# An antibody Fv against CheW: hydrophobic surface, exposed backbone and scattered charge

This site on the bacterial chemotaxis protein CheW posed a mixed chemical problem. Its strands and loops presented leucines, isoleucines and prolines alongside exposed backbone and charged side chains. A binder had to cover the hydrophobic surface without burying polar groups that lacked partners.

CheW sequence: MSNAQKVNESFILFELGKTSYGIPSRLVQQMEMLENVTPVPNAPHFVEGITLSRGQVIPLINLRKCFGFEKISHDMKTRLIVVNVNGRTVGFIVDTAREFVMIQSDTIQPPPEQIVGLSGQYLEGIAMLNERLVLLLNIEEVIKVETFTQK

Starting Fv: VH: EVQLLESGGGLVQPGGSLRLSCAASGFTIDDYRMSWVRQAPGKGLEWVSSILGDFGFIYYADSVKGRFTISRDNSKNTLYLQMNSLRAEDTAVYYCARGPFTDGGKKSGEPVWGQGTTVTVSS VL: QAVLTQPASLSASPGASASLTCTLRSGFSVGNYFIYWYQQKPGSPPQYLLRYKSDSNKQQGSGVPSRFSGSKDASANAGILLISGLQSEDEADYYCMILQINSTVFGGGTKLTVL

Here is the predicted structure of the unmutated complex.
Amino acid sequence: MSNAQKVNESFILFELGKTSYGIPSRLVQQMEMLENVTPVPNAPHFVEGITLSRGQVIPLINLRKCFGFEKISHDMKTRLIVVNVNGRTVGFIVDTAREFVMIQSDTIQPPPEQIVGLSGQYLEGIAMLNERLVLLLNIEEVIKVETFTQK
Amino acid sequence: EVQLLESGGGLVQPGGSLRLSCAASGFTIDDYRMSWVRQAPGKGLEWVSSILGDFGFIYYADSVKGRFTISRDNSKNTLYLQMNSLRAEDTAVYYCARGPFTDGGKKSGEPVWGQGTTVTVSS
Amino acid sequence: QAVLTQPASLSASPGASASLTCTLRSGFSVGNYFIYWYQQKPGSPPQYLLRYKSDSNKQQGSGVPSRFSGSKDASANAGILLISGLQSEDEADYYCMILQINSTVFGGGTKLTVL
Repeated sequence: MSNAQKVNESFILFELGKTSYGIPSRLVQQMEMLENVTPVPNAPHFVEGITLSRGQVIPLINLRKCFGFEKISHDMKTRLIVVNVNGRTVGFIVDTAREFVMIQSDTIQPPPEQIVGLSGQYLEGIAMLNERLVLLLNIEEVIKVETFTQK
Repeated sequence: EVQLLESGGGLVQPGGSLRLSCAASGFTIDDYRMSWVRQAPGKGLEWVSSILGDFGFIYYADSVKGRFTISRDNSKNTLYLQMNSLRAEDTAVYYCARGPFTDGGKKSGEPVWGQGTTVTVSS
Repeated sequence: QAVLTQPASLSASPGASASLTCTLRSGFSVGNYFIYWYQQKPGSPPQYLLRYKSDSNKQQGSGVPSRFSGSKDASANAGILLISGLQSEDEADYYCMILQINSTVFGGGTKLTVL
């Protein structure tokens, strides 16, 4: 195996249900406890509302609702992951969040051909960390304008 | 007590179908990598198929791909293997196996095997 | 495609030690995997013995005697199951296994005879 082909990339890990997910740390501005949600009338069902963080108004996306999981109440473990992708700042509400991990790109595998419940277009890849399955999200596909912009 | 109990084996002609079931107790099957592993008479262990994760990621050995379908019913805590287009080389004891956890929240579950159910494919 | 290779048979005397090897095909590093070990006696399903990735990251199966232990030989790209103080009841088939994301890989098994 050639070291010239290995690229370590840092990911922030979070959970939805019993599954771990990762997003590239380079897209994450901050992680916070979920506080001060202001509801937005007539927002899409997966939009919990907005919050003010560091002078920014940030839309809050409930990833459980986006992925079709059953709704749960927020608790002390609930976290807000603020990302910036293509000039857009969005907050993701997740069940829990962890610190970052380093993953070598050559250990990332493509999503399986047969996936139940989640479209493969939302996955950049899959990794295994000490037998823990980690689903690496394609955040651009998750927040694509079509998904966000209810017509 | 953790238990896995397979059923549904039997004698079937080539080209036939069988559906195997694995009833699990003492744990929740969607927390784990759940697998079917078979053993032909006098031979070693051969992995057949696995299902894992909240979304039910499914993988098959090349030897069964397109013919076998793994599934689970979380409300019945039961794993299934639908076997179609059966061949003589599918003759084996089929084991249901619990592998390690598929998430980061539970680290101590050890592998568990069922007693097996016998499938015989013969004219 | 990962492949695990085990010798077909091994003999050892009661009270001695047996070292069962499980060699991972080149192109895959044994250091990246937990090596799982199972014991199987005739007419019975396999039974979990232990898994080993490193001395700081291993697990003994419930009720498995401490005379069973795992290790690795990095130069041979192999997992090792050591059975010390061999007893006649240790006569069995032994399988190694690794988990990959898209598959589970078993070795061919080693028949251990205790003479």

All structures and outcomes here were computed, so they are in silico predictions of binding rather than measurements. Antibody residues carry H: or L: for the heavy or light chain and are numbered sequentially along each chain; CheW residues have no prefix. Each design was made from, and compared with, the best so far, called the reference.

## The tip of CDR-H2

The first design, H:D54V/H:F55V, outperformed the starting Fv in silico and became the reference. H:D54 had hydrogen-bonded to K18 and T19, which valine only grazed. H:F55 had spread over a patch including Y21, F69, L118 and L135, with a backbone bond to V116. The smaller valine kept L118 and L135 and bonded backbone to backbone with G117. Further along, H:G56 and H:I58 gained backbone bonds to V116 and Q114, and H:F57 reached L123. The loop seemed to have traded side-chain contact for better backbone pairing, though neither change could be credited alone.

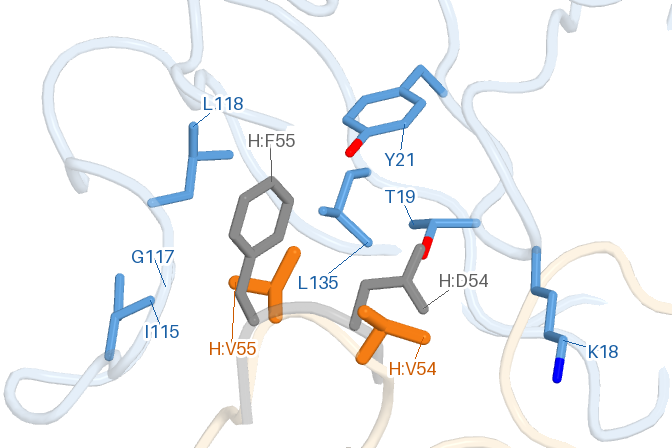
H:D54V/H:F55V near K18, T19, Y21, G117, L118 and L135, with old side chains in gray, new ones in orange and CheW residues in blue. Throughout, dashed lines are the polar contacts of just the one model drawn; the description keeps to bonds found in a majority of the models.

## CDR-H3, CDR-L1 and CDR-H1 at the charged residues

H:T102Y/L:F34E underperformed the reference by a wide margin. The variant could not be placed reliably, so only the old contacts offered clues. H:T102 had paired with the backbone of L133, and L:F34 had rested against N130 and E131. Tyrosine may have crowded that pairing, or glutamate may have been repelled by E131.

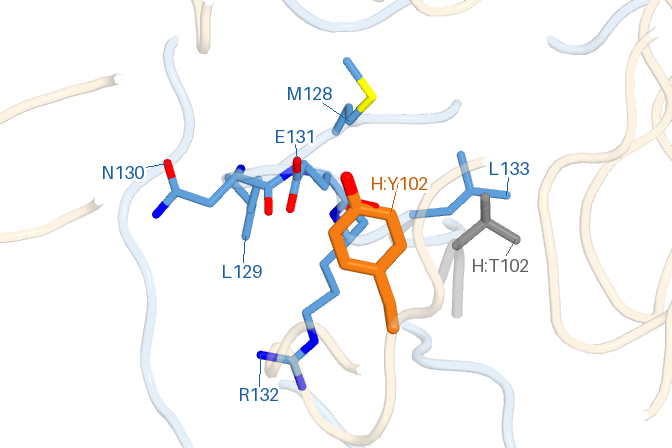
H:T102Y, with the variant laid onto the earlier design's pose, beside CheW residues M128 through L133.

H:K106S underperformed in silico. The lysine had formed a salt bridge with E15, whereas serine found no lasting partner. Loss of that charge pair was the simplest explanation.

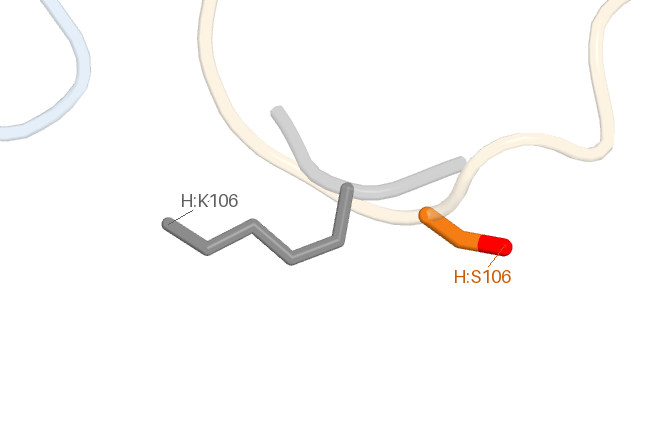
H:K106S, with the old binder laid onto the new pose and no CheW residue close enough to draw.

H:D31E outperformed the reference and was carried forward. Both aspartate and glutamate lay against K18 and formed a salt bridge with it. The extra methylene may have eased the geometry, but the contacts themselves did not explain the gain.

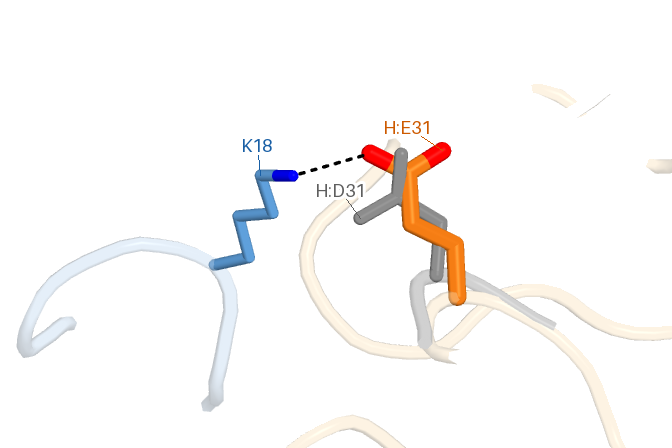
H:D31E beside K18 of CheW.

## CDR-H2 along the Q114 to G117 loop, and neighbouring CDRs

With H:I58A/H:G104F, the design underperformed. H:I58 had packed against Q114 and bonded to its backbone; alanine did neither, and the backbone bonds from H:V55 to G117 and H:G56 to V116 went too. In CDR-H3, phenylalanine gave up the glycine's backbone bond to K18 and settled among L13, S20, R98, L129, R132 and V134, while H:D103 came near the like charge of E15. The added packing apparently did not repay these costs.

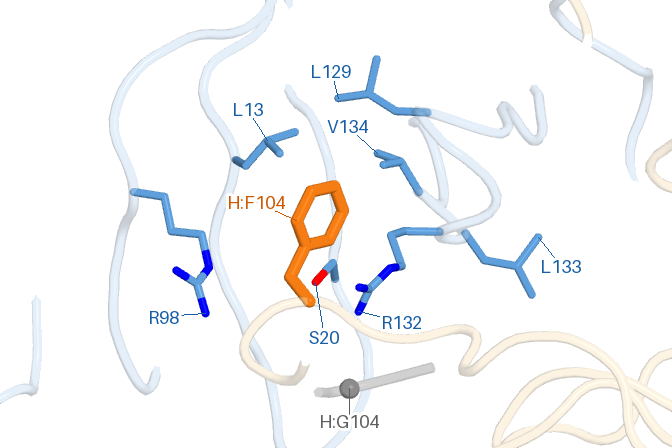
H:G104F, with the old binder laid onto the new pose, among L13, S20, R98, L129, R132 and V134.

H:G56P/L:I101F underperformed severely in silico and yielded no trustworthy model of the complex. H:G56 had bonded to the V116 backbone, and L:I101 in CDR-L3 had fitted against Q109, I126, A127 and M128. Proline restricts the backbone and lacks an amide hydrogen, while phenylalanine needs more room than isoleucine. Either could have been responsible.

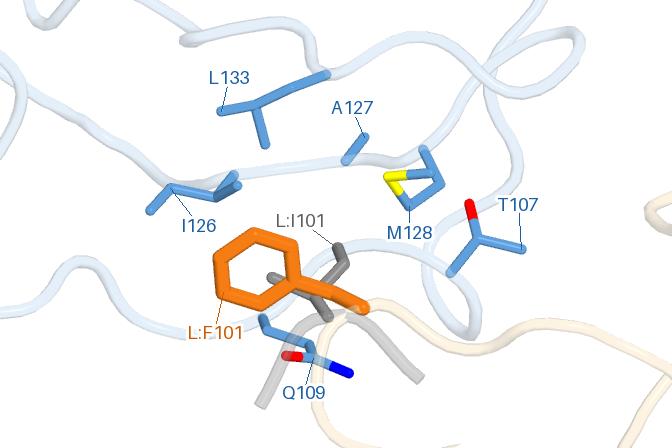
L:I101F near Q109, I126, A127 and M128.

The single change H:I58T underperformed the reference. Like alanine, threonine lost hold of Q114, and the neighbouring backbone bonds to V116 and G117 again disappeared. New links from H:D30 to K18 and L:N32 to Q104 did not make up the difference. Since threonine retains beta branching, isoleucine's hydrophobic bulk was probably what helped seat the loop.

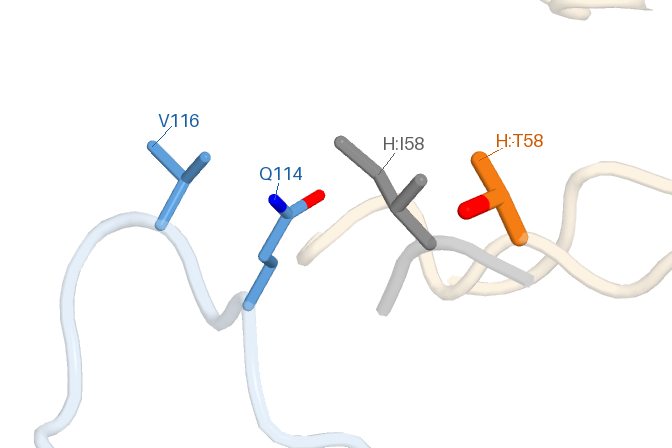
H:I58T beside Q114 and V116.

Next came H:F57W/H:F101R, which underperformed in silico. H:F57 had nestled among P112, I115, L123, I126 and L135. Tryptophan picked up L133 but lost I115 and L123, and CDR-H2 lost backbone bonds to Q114, V116 and G117. H:F101 had leaned on E131, whereas arginine only brushed E131 and R132. The larger ring may have levered CDR-H2 out of register, although the two changes were not separated.

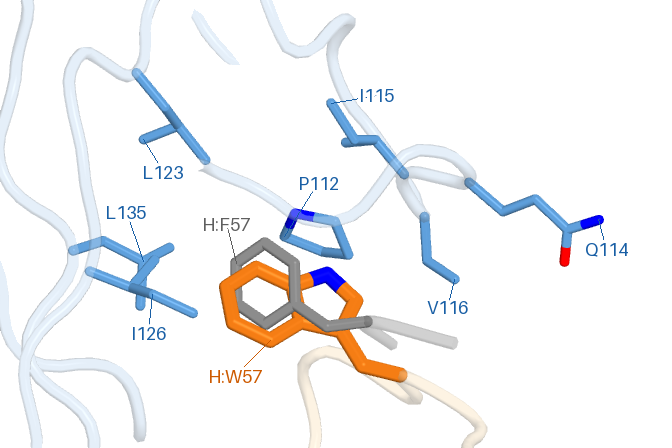
H:F57W among P112, I115, L123, I126 and L135.

H:V55A/H:D103S ran level with the reference and was not kept. Alanine retained only glancing contacts, without valine's packing against L118 and L135 or its backbone bond to G117. Serine replaced the aspartate's contact with T19 by a hydrogen bond to the K18 backbone, while H:G104 lost its own bond there. Either the effects offset each other or both were small.

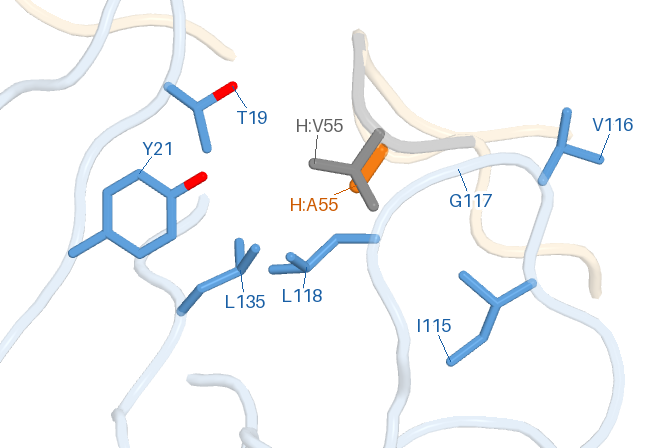
H:V55A near I115, V116, G117, L118 and L135.

## Around E131, E15 and V116

H:K106H/L:R51Y underperformed in silico. In this reference H:K106 no longer held E15 steadily, and histidine gained packing and a hydrogen bond there. Tyrosine, however, removed the salt bridge between framework residue L:R51 and E131. H:P100 and H:S108 also let go of E131, and L:N57 of N130. The losses around E131 plausibly outweighed the gain at E15.

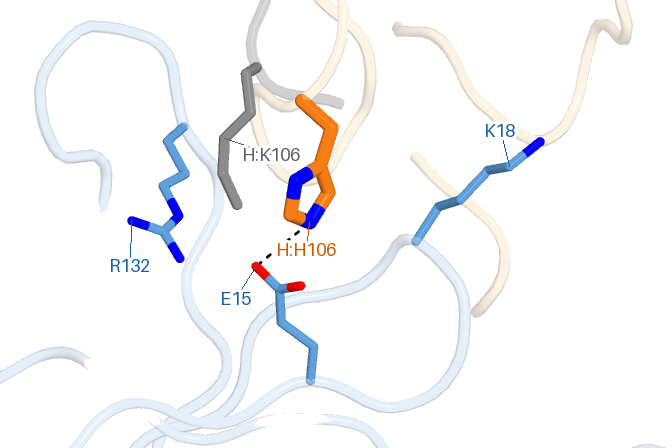
H:K106H with E15, K18 and R132.

The design carrying H:P100K underperformed the reference. Lysine lay against E131 as proline had, but formed no salt bridge, and the hydrogen bonds from H:G104 to K18 and H:S108 to E131 were lost. Proline's rigidity may have helped shape CDR-H3.

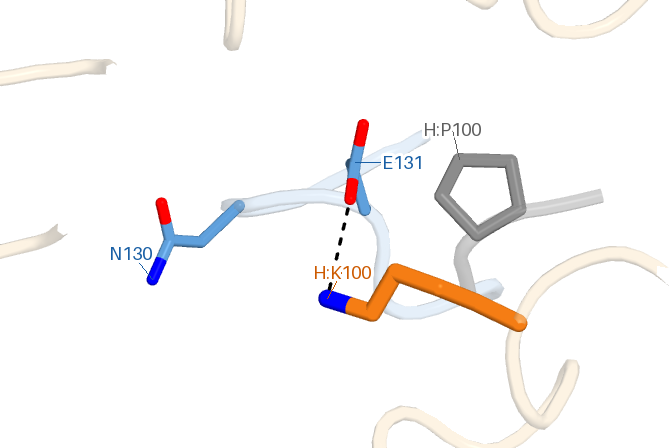
H:P100K beside N130 and E131.

For H:G56Y/H:K106H, the outcome was a large underperformance in silico. Tyrosine kept the backbone bond to V116 and added packing there, while histidine, like the lysine, had no stable partner. H:V55 gained contact with F69 but lost its backbone bond to G117, and E131 lost the H:S108 hydrogen bond and L:R51 packing. These modest shifts did not account for so large a drop. Still, both designs replacing H:G56 fared very poorly, suggesting that the loop favored glycine's conformational freedom.

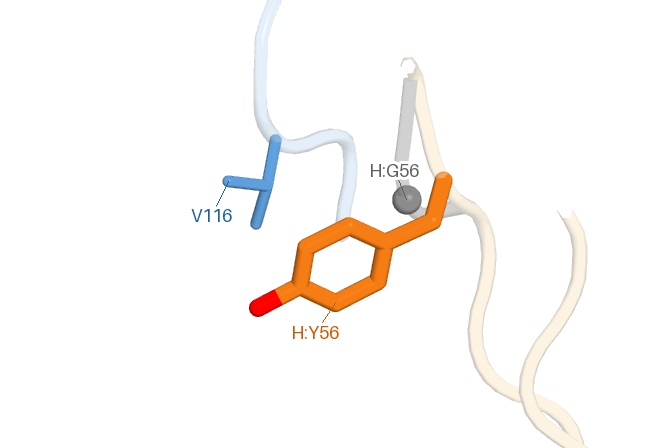
H:G56Y beside V116.

H:F101K outperformed the reference by a wide margin and took its place. Phenylalanine had packed against E131, while lysine only skimmed E131 and R132, without a salt bridge. The new contacts lay elsewhere: H:D30 paired with K18, H:I58 reached V116, and H:D103 hydrogen-bonded to T19, although E131 lost the H:S108 bond and L:R51 packing. Replacing the ring with a flexible cation may have let the loops settle better. Arginine had made similarly light contacts here, so that design's shortfall may have come from the accompanying H:F57W.

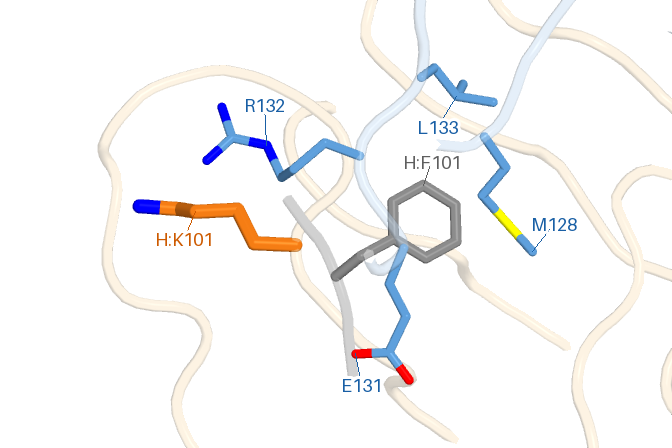
H:F101K near M128, E131, R132 and L133.

## The heavy-chain loops over R132 to L135

H:G53M/H:G105E underperformed heavily in silico. H:G53 had just reached L133, and the H:G105 backbone had hydrogen-bonded to R132; neither replacement kept a steady contact. H:V55 moved against L133 and lost its backbone bonds to V116 and G117, and the H:D30 salt bridge broke. Adding a side chain at either glycine could have distorted its loop.

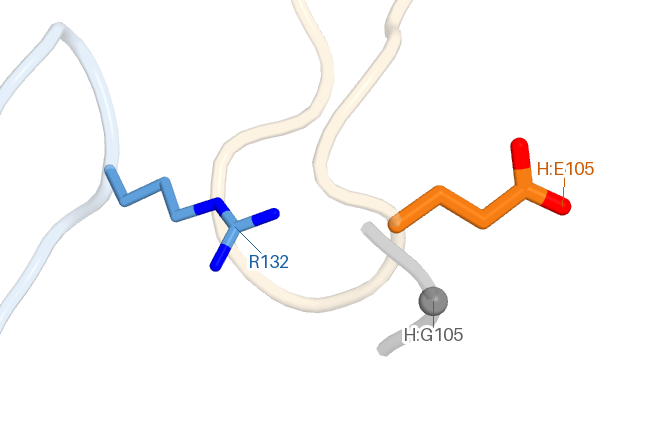
H:G105E beside R132.

H:V55H underperformed the reference. Valine had bonded to the backbones of V116 and G117 while touching L135. Histidine packed against L133 and L135 but made neither bond. H:G56 also lost its bond to V116, and K18 lost the H:D30 salt bridge and H:E31 packing. Taken with phenylalanine and alanine at this position, the result suggested that a compact side chain suited the loop better than a ring.

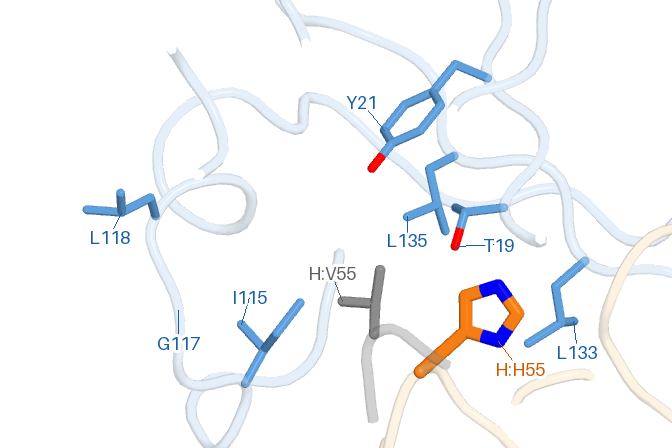
H:V55H near Y21, G117, L118, L133 and L135.

## The interface as a whole

The best design carried H:D31E/H:D54V/H:F55V/H:F101K. It far outperformed the starting Fv in silico, and its interface was predicted with confidence.

Final Fv: VH: EVQLLESGGGLVQPGGSLRLSCAASGFTIDEYRMSWVRQAPGKGLEWVSSILGVVGFIYYADSVKGRFTISRDNSKNTLYLQMNSLRAEDTAVYYCARGPKTDGGKKSGEPVWGQGTTVTVSS VL: QAVLTQPASLSASPGASASLTCTLRSGFSVGNYFIYWYQQKPGSPPQYLLRYKSDSNKQQGSGVPSRFSGSKDASANAGILLISGLQSEDEADYYCMILQINSTVFGGGTKLTVL

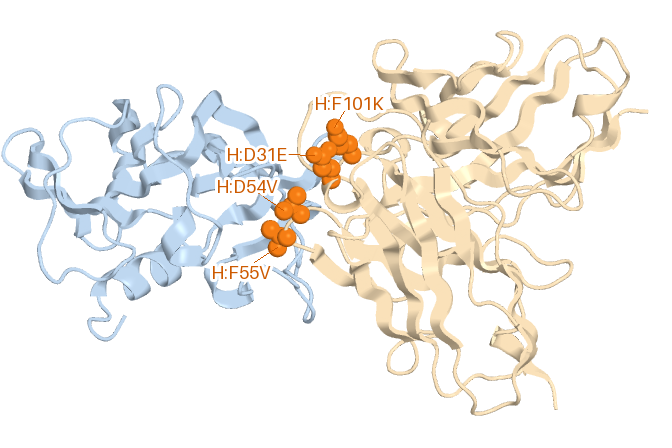
The final complex, with CheW in pale blue, the Fv in pale orange and side chains that differ from the start as orange spheres.

The predictions favored a CDR-H2 whose backbone paired with Q114, V116 and G117. That went with a compact residue at H:55, alongside valine at H:54, glycine at H:56, phenylalanine at H:57 in the hydrophobic patch, and isoleucine at H:58. L:I101 covered the surface around I126 and M128. In CDR-H3, they favored proline at H:100, lysine over phenylalanine at H:101, and small residues at H:102, H:104 and H:105, whose backbones met L133, K18 and R132. Charges were best matched by acids at H:30 and H:31 facing K18, with glutamate preferred at H:31, and by keeping L:R51, L:Y36 and L:F34 around E131 and lysine at H:106.

The predictions disfavored a ring at H:55, a smaller residue at H:58, and designs that enlarged H:F57, replaced loop glycines or put an acid beside E131, though those last three lessons rested on paired changes. Extra side-chain packing generally did not improve predicted binding when it came at the expense of backbone pairing.